Swapping side chains on a minibinder against the chi subunit of DNA polymerase III

The target is the chi subunit of DNA polymerase III: MTRIDFAFGAPDRLRTACQVVRKRYLAGQRLVVYCRDGSRLAAFDRMLWAFDDTSFVPHVLANDPLAAETPVVLTAGDPQQAAAAAGQGGQPQPSWLLNLDSDCPPGFEAFERLLEIVSDDPEDKQAARQRWRTYLTAGHTPQSHDLSRQQPDG

The starting minibinder is: MSVEEKAEEIIEISERAIKKAIKLGLPDHYIDNFEFVKKLAERYLEEAKSGKASDYASENIRYMLEVLRKQEKKLDEMEEEEEEEQ

Predicted complex (target, then binder):
């Protein structure tokens, strides 16, 4: 059953997501980043190149020809299809799912882990409470993480 | 700068950055990162030469170049610090 982790108290949802993606990438974890909102996904894409002066995270859109060789892929579409595209050296590895959308990712139950990030913005918190309820109703037990303690783990 | 010129500069920076990262003994992911960016820039270069550069590629390559310039500057600073410690 999918393990669902909510990280609350993020100062900025997208920037925190960049830090999470970098941490998972350096740990050798493959990631699918989902966001149906095209503006938000484009902003995240740009930020992921430049958010840290000391490093960057290799990434492409899931429909890019290099997706099969790229452990971090971004998608506005079906996360399972994106996970099938992502890889290292051609053989698919299990991917985790990071949600940047306001709604729950479609097909999230196919993933071992689903990461959720919530900033202090009231609209973001309201949408996150709805996603949390949706996961509970679907039979999952999400775990929470308080990022105000400066210990973002993924 | 054109997409073609940006892609060429990224390729050159990546090649230099790989050599610097090896000399500094940095973790393998530094080399993997620069090899990835070089490969992506090579594809954008070929697309630009064929008249097929997309709007996405034109925007993405701009951010890639900015990052690569900063990363090479950081590698140069690391080399200077290592020389001063000797």
């Amino acid at each position: 059953m999918t393990r669902i982790d909510f990280a609350f108290g993020a100062p900025d949802r997208l920037r925190t997501a960049c830090q999470v993606v970098r941490k998972r990438y350096l740990a050798g974890q493959r990631l699918v980043v989902y966001c149906r909102d095209g503006s938000r996904l484009a902003a995240f894409d740009r930020m992921l190149w430049a958010f840290d002066d000391t490093s960057f995270v290799p990434h492409v859109l899931a429909n890019d020809p290099l997706a099969a060789e790229t452990p971090v892929v971004l998608t506005a579409g079906d996360p399972q299809q994106a996970a099938a595209a992502a890889g290292q050296g051609g053989q698919p590895q299990p991917s985790w799912l990071l949600n940047l959308d306001s709604d729950c990712p479609p097909g999230f139950e196919a993933f071992e882990r689903l990461l959720e990030i919530v900033s202090d913005d009231p609209e973001d918190k309201q949408a996150a409470r709805q996603r949390w309820r949706t996961y509970l109703t679907a039979g999952h037990t999400p775990q929470s993480h308080d990022l105000s303690r400066q210990q973002p783990d993924g | 700068m054109s997409v073609e010129e940006k892609a060429e500069e990224i390729i050159e920076i990546s090649e230099r950055a790989i050599k610097k990262a090896i000399k500094l003994g940095l973790p393998d992911h530094y080399i993997d990162n620069f090899e990835f960016v070089k490969k992506l820039a090579e594809r954008y270069l070929e697309e630009a030469k064929s008249g097929k550069a997309s709007d996405y590629a034109s925007e993405n390559i701009r951010y890639m170049l900015e990052v690569l310039r900063k990363q090479e500057k950081k590698l140069d600073e690391m080399e200077e610090e290592e020389e001063e410690e000797q």

All structures and outcomes here are computed, and none has been checked by experiment.

1. The variant p.Phe36Leu/p.Leu40Met/p.Tyr56Arg/p.Met64Lys alters binder helices 2 and 3. Phe36 rests on the target's Pro58, His59, Val60 and Thr70, and Leu40 on its Leu66. Tyr56 hydrogen-bonds to target Asp45 and lies against Leu61, while Met64 meets target Trp49. The predicted loss is large. No reliable binding mode emerges, so contacts cannot explain it, though new charges beside nonpolar surfaces may contribute.

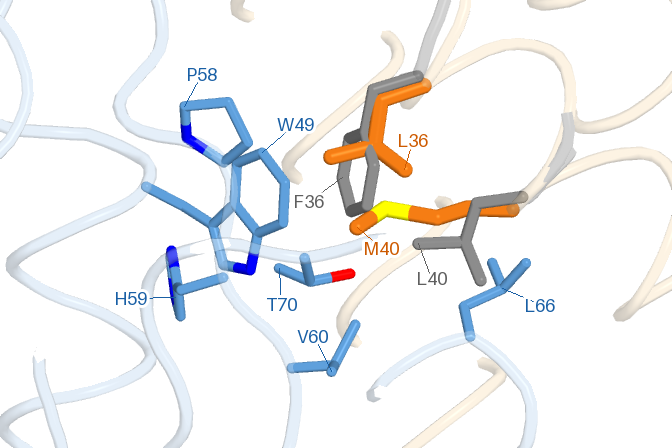
The p.Phe36Leu/p.Leu40Met swaps near target Trp49, Pro58 and Leu66, with old side chains gray, new ones orange and target residues blue. Each close-up shows one of several predicted models, with close polar atoms joined by dashes; the description keeps to bonds found in a majority of the models.

2. In p.Leu40Val/p.Tyr56Phe/p.Lys74Glu, the outgoing leucine touches target Leu66, the tyrosine bonds to target Asp45, and the lysine grazes target Asp53 and Thr54. This ranks far lower. Val40 shifts to target Trp49, and Phe56, lacking a hydroxyl, trades Asp45 and Leu61 for Ala42. Losing that polar anchor is one plausible cost.

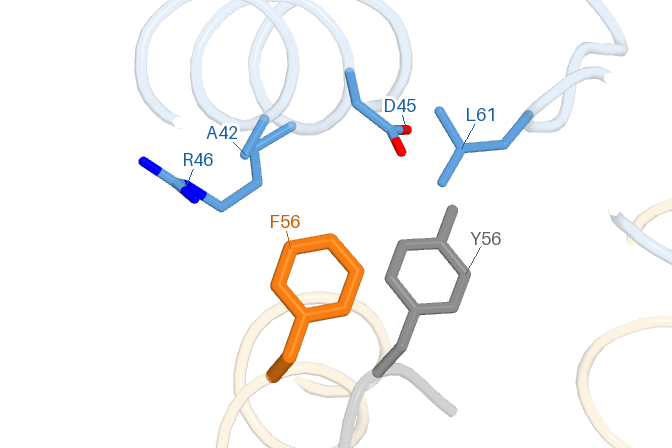
The p.Tyr56Phe swap with target Ala42, Asp45, Arg46 and Leu61.

3. Next comes p.Phe36Leu/p.Arg43Pro/p.Tyr56Lys/p.Leu68Asn. Besides the aromatics at target Pro58 and Asp45, it replaces Arg43, which forms a salt bridge with target Asp64, and Leu68, which brushes target Phe56. It is expected to hurt badly. The complex cannot be modelled with confidence, but proline may disrupt helix 2, compounding the removal of both rings.

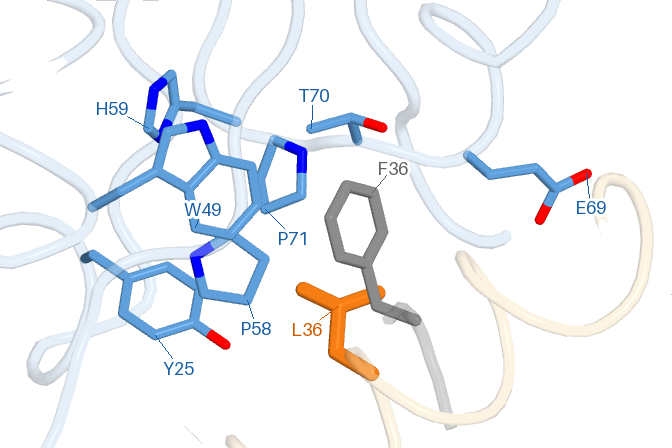
The p.Phe36Leu swap near target Pro58, His59 and Thr70.

4. With p.His29Tyr/p.Asn33Phe/p.Leu40Phe/p.Tyr56His, the binder changes residues facing the target's Leu26 (His29), Leu66 (Leu40) and Asp45 (Tyr56). Asn33 hydrogen-bonds to target Tyr25 and the Phe56 backbone. The result is computed to be strongly unfavorable. His56 keeps the Asp45 bond, but Phe33 loses the asparagine's bonds, and binder Phe34 and Val37 come off target Phe56. The added bulk probably displaces helix 2.

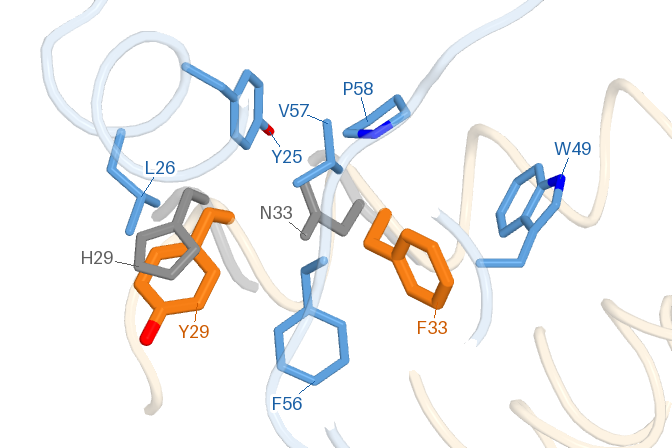
The p.Asn33Phe/p.His29Tyr swaps near target Tyr25, Leu26, Trp49 and Phe56.

5. The swaps p.Tyr30His/p.Asn33Ala/p.Val67Ala/p.Gln71His surround the target's Asp52–Pro58 loop. Tyr30 skims its Thr54, Asn33 bonds to its Tyr25 and Phe56, Val67 covers its Trp49, Ala50 and Phe56, and Gln71 bonds to its Asp53 backbone. A predicted gain makes this the baseline. Ala33 stays against target Phe56 and Pro58, Ala67 stays against Trp49 and Ala50, and His71 adds a bond to the Trp49 backbone. Smaller side chains may let the helices settle closer, though no swap can be credited alone.

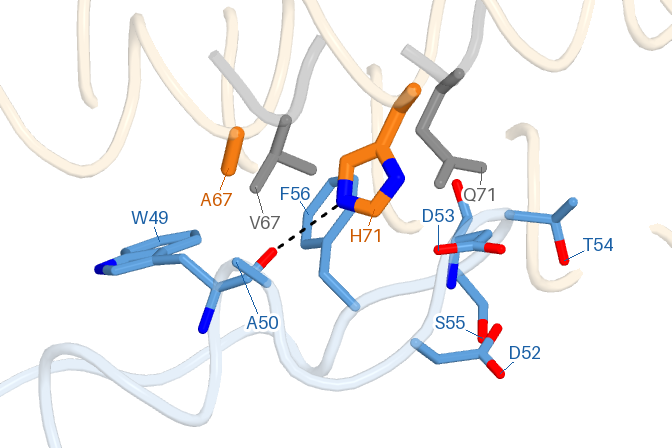
The p.Gln71His/p.Val67Ala swaps with target Trp49, Ala50 and Asp52 through Phe56.

6. On that baseline, p.Asp32Ser/p.Phe36His/p.Ala67Gln/p.His71Phe replaces a glancing contact with target Tyr25, the ring on target Pro58, the methyl on target Trp49 and Ala50, and the histidine bonded to the target backbone. The variant ranks much lower. His36 loses target His59 and Val60, and Phe71 makes no hydrogen bonds. Gln67 finds backbone partners but leaves Trp49 and Ala50. The polarity of the new side chains seems poorly matched to these sites.

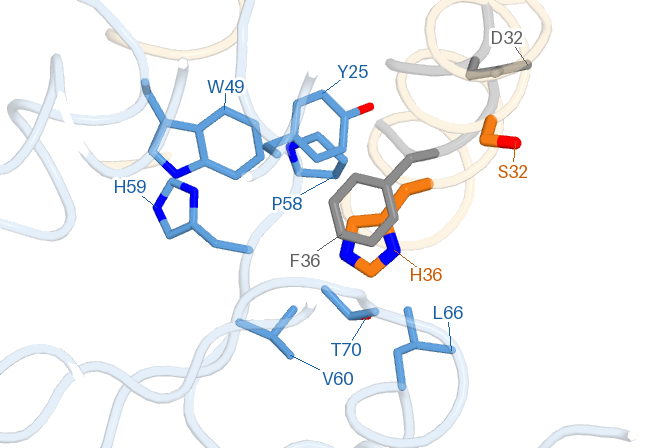
The p.Phe36His/p.Asp32Ser swaps near target Tyr25, Pro58, His59 and Val60.

7. In p.Lys39Ile/p.Leu40Met/p.Arg43Lys/p.Leu68His, the departing Lys39 and Arg43 pair with target Glu69 and Asp64. Leu40 now sits among target Trp49, Val60 and Leu66, and Leu68 just reaches target Phe56. A large loss is predicted. Both salt bridges vanish, and target Val60 loses touch with binder residues 36 and 40, suggesting that helix 2 fits less snugly.

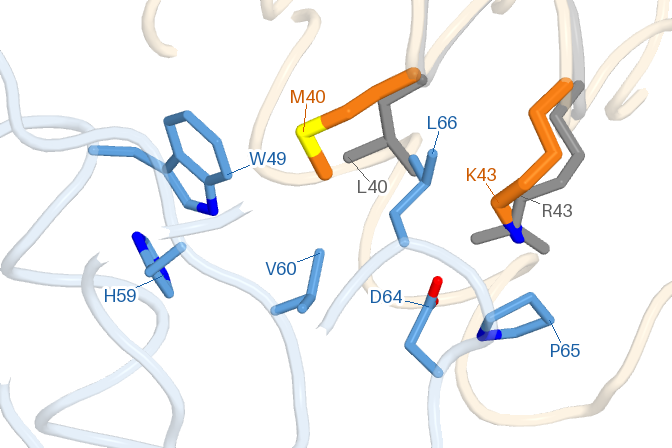
The p.Leu40Met/p.Arg43Lys swaps near target Trp49, Val60, Asp64 and Leu66.

8. The variant p.His29Met/p.Tyr63Gln/p.Lys70Tyr removes a histidine on target Leu26, a tyrosine on target Arg46 and a lysine paired with target Asp53. It is expected to hurt greatly. Met29 adds contact with target Tyr25, but Gln63 moves from Arg46 to Trp49, and Tyr70 offers Asp53 a neutral hydrogen bond. Giving up the ring and the charge pair may outweigh the additions.

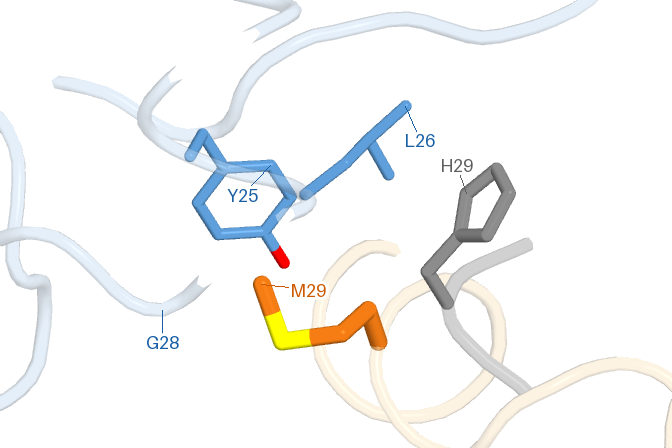
The p.His29Met swap with target Tyr25, Leu26 and Gly28.

9. Under p.Asp32Leu/p.Ala33Lys/p.Ala67Phe, an aspartate barely reaching target Tyr25 goes, along with the alanines on target Phe56/Pro58 and Trp49/Ala50. This is computed to be highly unfavorable. Lys33 and Phe67 keep the same partners and Leu32 has none, so the contacts explain little. Large side chains may simply prop the surfaces apart.

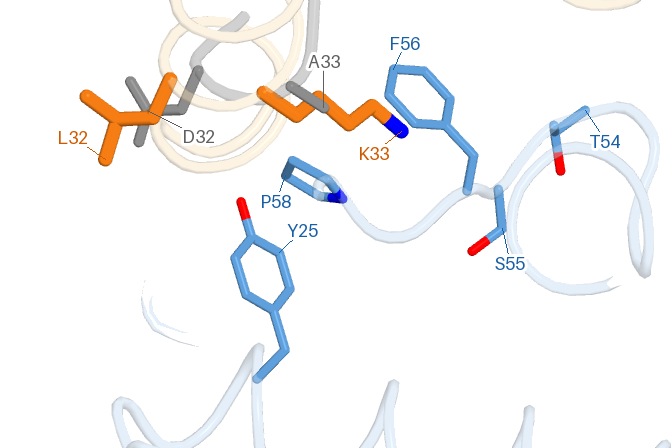
The p.Ala33Lys/p.Asp32Leu swaps near target Tyr25, Phe56 and Pro58.

10. The swaps p.His29Val/p.Phe36Thr/p.Val37Ala trim helix 2 where it meets the target's Leu26, its Pro58–Val60 stretch and Thr70, and its Trp49 and Phe56, respectively. The variant ranks lower. Val29 adds target Tyr25, while Thr36 retains only Pro58 and Ala37 only Phe56. Threonine is probably too small to span the patch the ring covered.

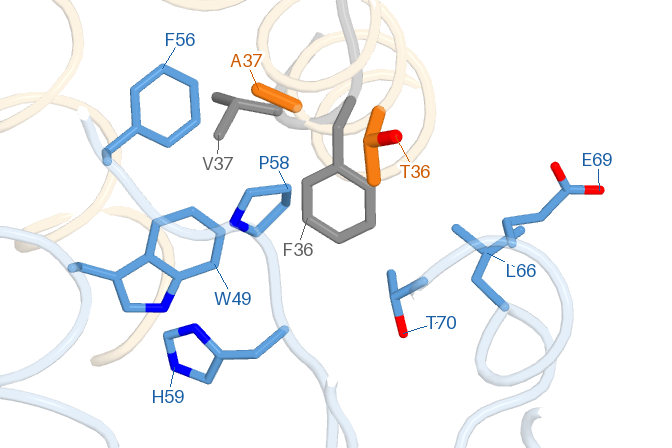
The p.Phe36Thr/p.Val37Ala swaps near target Trp49, Phe56, Pro58 and His59.

11. In p.Ala33Ser/p.Phe36Met/p.Arg43Lys/p.Lys70Asn, the old alanine and phenylalanine share target Pro58, while the arginine and lysine pair with target Asp64 and Asp53. The outcome is a predicted loss. Ser33 bonds to target Tyr25, but both salt bridges go, and Met36 slides toward Pro71, leaving His59 and Val60. A flexible chain seems a poor substitute for the flat ring.

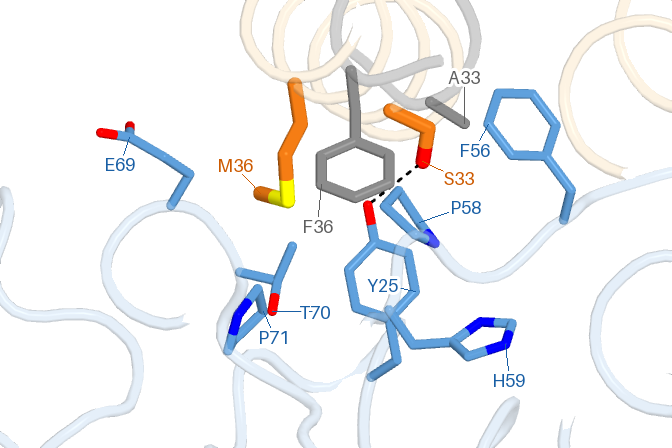
The p.Phe36Met/p.Ala33Ser swaps near target Tyr25, Pro58, His59 and Pro71.

12. The variant p.Glu4Pro/p.Val37Ala/p.Asn60Gln changes a helix 1 glutamate away from the interface, the valine on target Trp49 and Phe56, and an asparagine hydrogen-bonded to target Trp49. It is expected to help and becomes the baseline. Gln60, one methylene longer, bonds to both Asp45 and Trp49 of the target. Ala37 keeps Phe56, and binder His30 now bonds to target Thr54. The glutamine's reach is a plausible cause, although it is not isolated. Since p.Val37Ala also appears in variant 10, its companions there look more responsible for that loss.

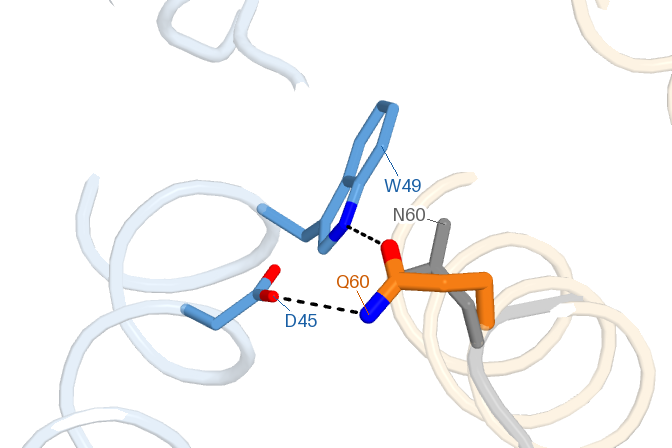
The p.Asn60Gln swap with target Asp45 and Trp49.

13. Next, p.Phe34Tyr/p.Arg43Val/p.Ser50Asn/p.Met64Gln alters the residues on target Phe56, Asp64 and Trp49 (Phe34, Arg43 and Met64), plus a serine outside the interface. The ranking is about level, so the baseline stays. Tyr34 adds a bond to the target's Thr54 backbone, Val43 settles on Leu66, and Gln64 still touches Trp49, though Gln60 loses its bond there. Gains and losses may cancel.

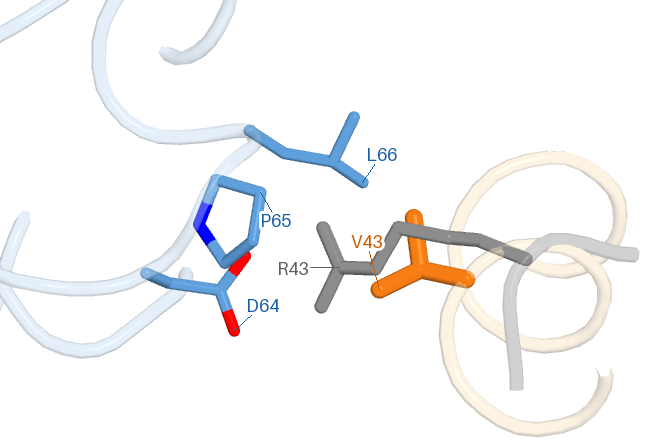
The p.Arg43Val swap with target Asp64, Pro65 and Leu66.

14. With p.Arg43Val/p.Ala48Val/p.Met64Gln, the arginine on target Asp64 and Pro65 and the methionine on target Trp49 are replaced again, alongside a noncontacting alanine. The prediction is essentially unchanged, and the swaps are not kept. Val43 lies against target Pro65 and Leu66, and Gln64 against Trp49. The Asp64 salt bridge therefore looks dispensable, perhaps because nonpolar contact can stand in for it.

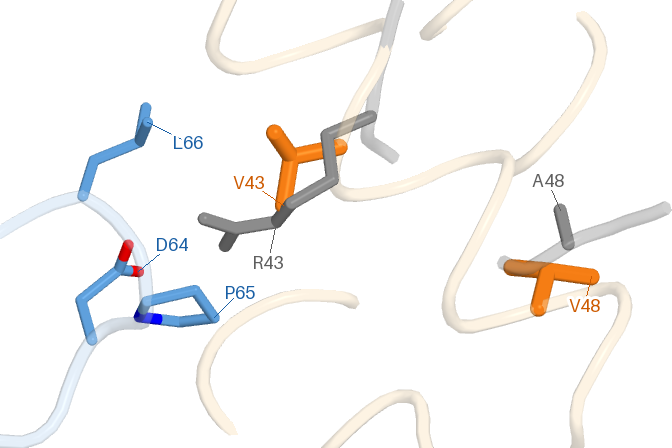
The p.Arg43Val/p.Ala48Val swaps, shown with target Asp64, Pro65 and Leu66.

15. The swaps p.His30Ser/p.Phe34Val/p.Leu68Met/p.His71Ile all face one target loop. His30 bonds to its Thr54, Phe34 and Leu68 flank its Phe56, and His71 now bonds to the backbone of target Trp49, Asp52, Asp53 and Ser55. This is computed to be unfavorable. Val34 and Met68 still reach Phe56, but Ser30 loses contact and Ile71 cannot hydrogen-bond through its side chain. The loop's exposed backbone likely needs polar partners.

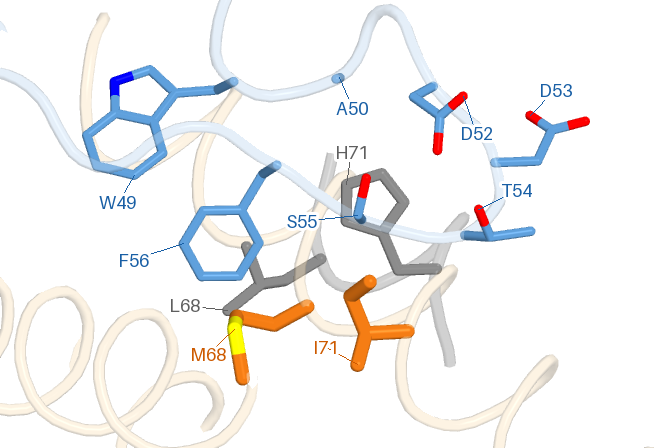
The p.His71Ile/p.Leu68Met swaps with target Trp49, Ala50 and Asp52 through Phe56.

16. In p.Phe34Tyr/p.Ala37Val/p.Arg62Pro/p.His71Gln, the old Phe34 and Ala37 touch target Phe56, Arg62 sits near the like-charged target Arg46, and His71 holds the loop backbone. The variant ranks lower. Tyr34 again bonds to target Thr54, Val37 regains Trp49 while Phe36 loses it, and Gln71 keeps its backbone bonds except that to Asp53. Pro62 removes the repulsion but may distort helix 3 by more than that is worth.

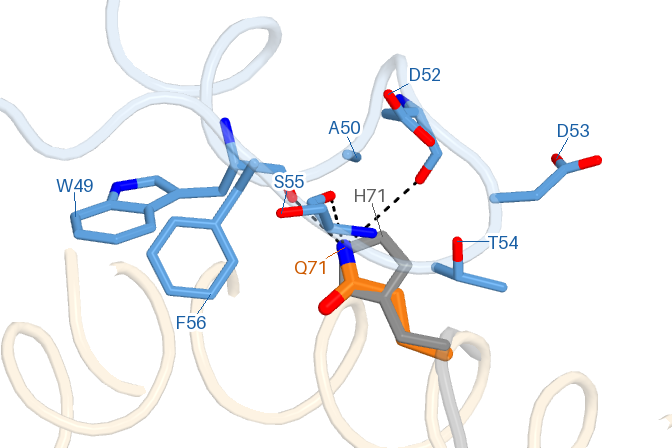
The p.His71Gln swap with target Trp49, Ala50 and Asp52 through Phe56.

The best design is variant 12, which ranks far above the start and has a confidently predicted interface. It carries p.Glu4Pro/p.Tyr30His/p.Asn33Ala/p.Val37Ala/p.Asn60Gln/p.Val67Ala/p.Gln71His.

Its sequence is: MSVPEKAEEIIEISERAIKKAIKLGLPDHHIDAFEFAKKLAERYLEEAKSGKASDYASEQIRYMLEALRKHEKKLDEMEEEEEEEQ

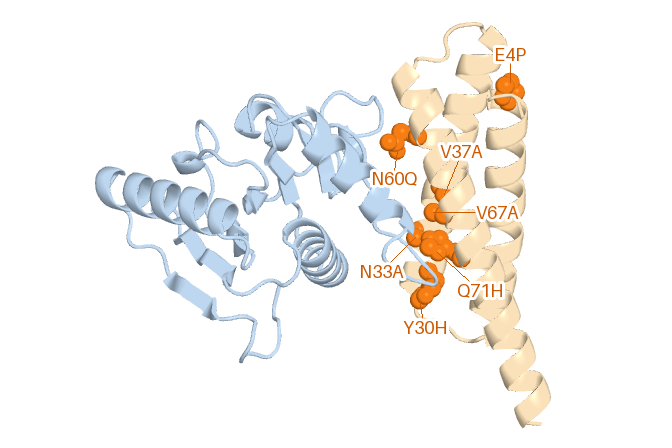
The whole final complex, with the target pale blue, the binder pale orange and side chains that differ from the start as orange spheres.

Because the swaps come in groups, each position's preference is an inference. The predictions favor a nonpolar center on the target's Trp49, Phe56, Pro58, Val60 and Leu66, covered by binder Phe36 and Leu40; every variant replacing either ranks lower. Around them they favor small side chains, with alanine at binder positions 33, 37 and 67.

At the edges they favor well-placed hydrogen bonds: binder Tyr56 and Gln60 toward target Asp45, Gln60 also toward Trp49, and His30 and His71 toward the Asp52–Ser55 loop. Binder His29, Lys39, Tyr63 and Lys70 are best left alone on this evidence, whereas position 43 appears to tolerate valine and position 64 glutamine. The changes to avoid are bulk at 33 or 67, loss of the ring at 36, a purely nonpolar residue at 71, and proline in the body of either interface helix.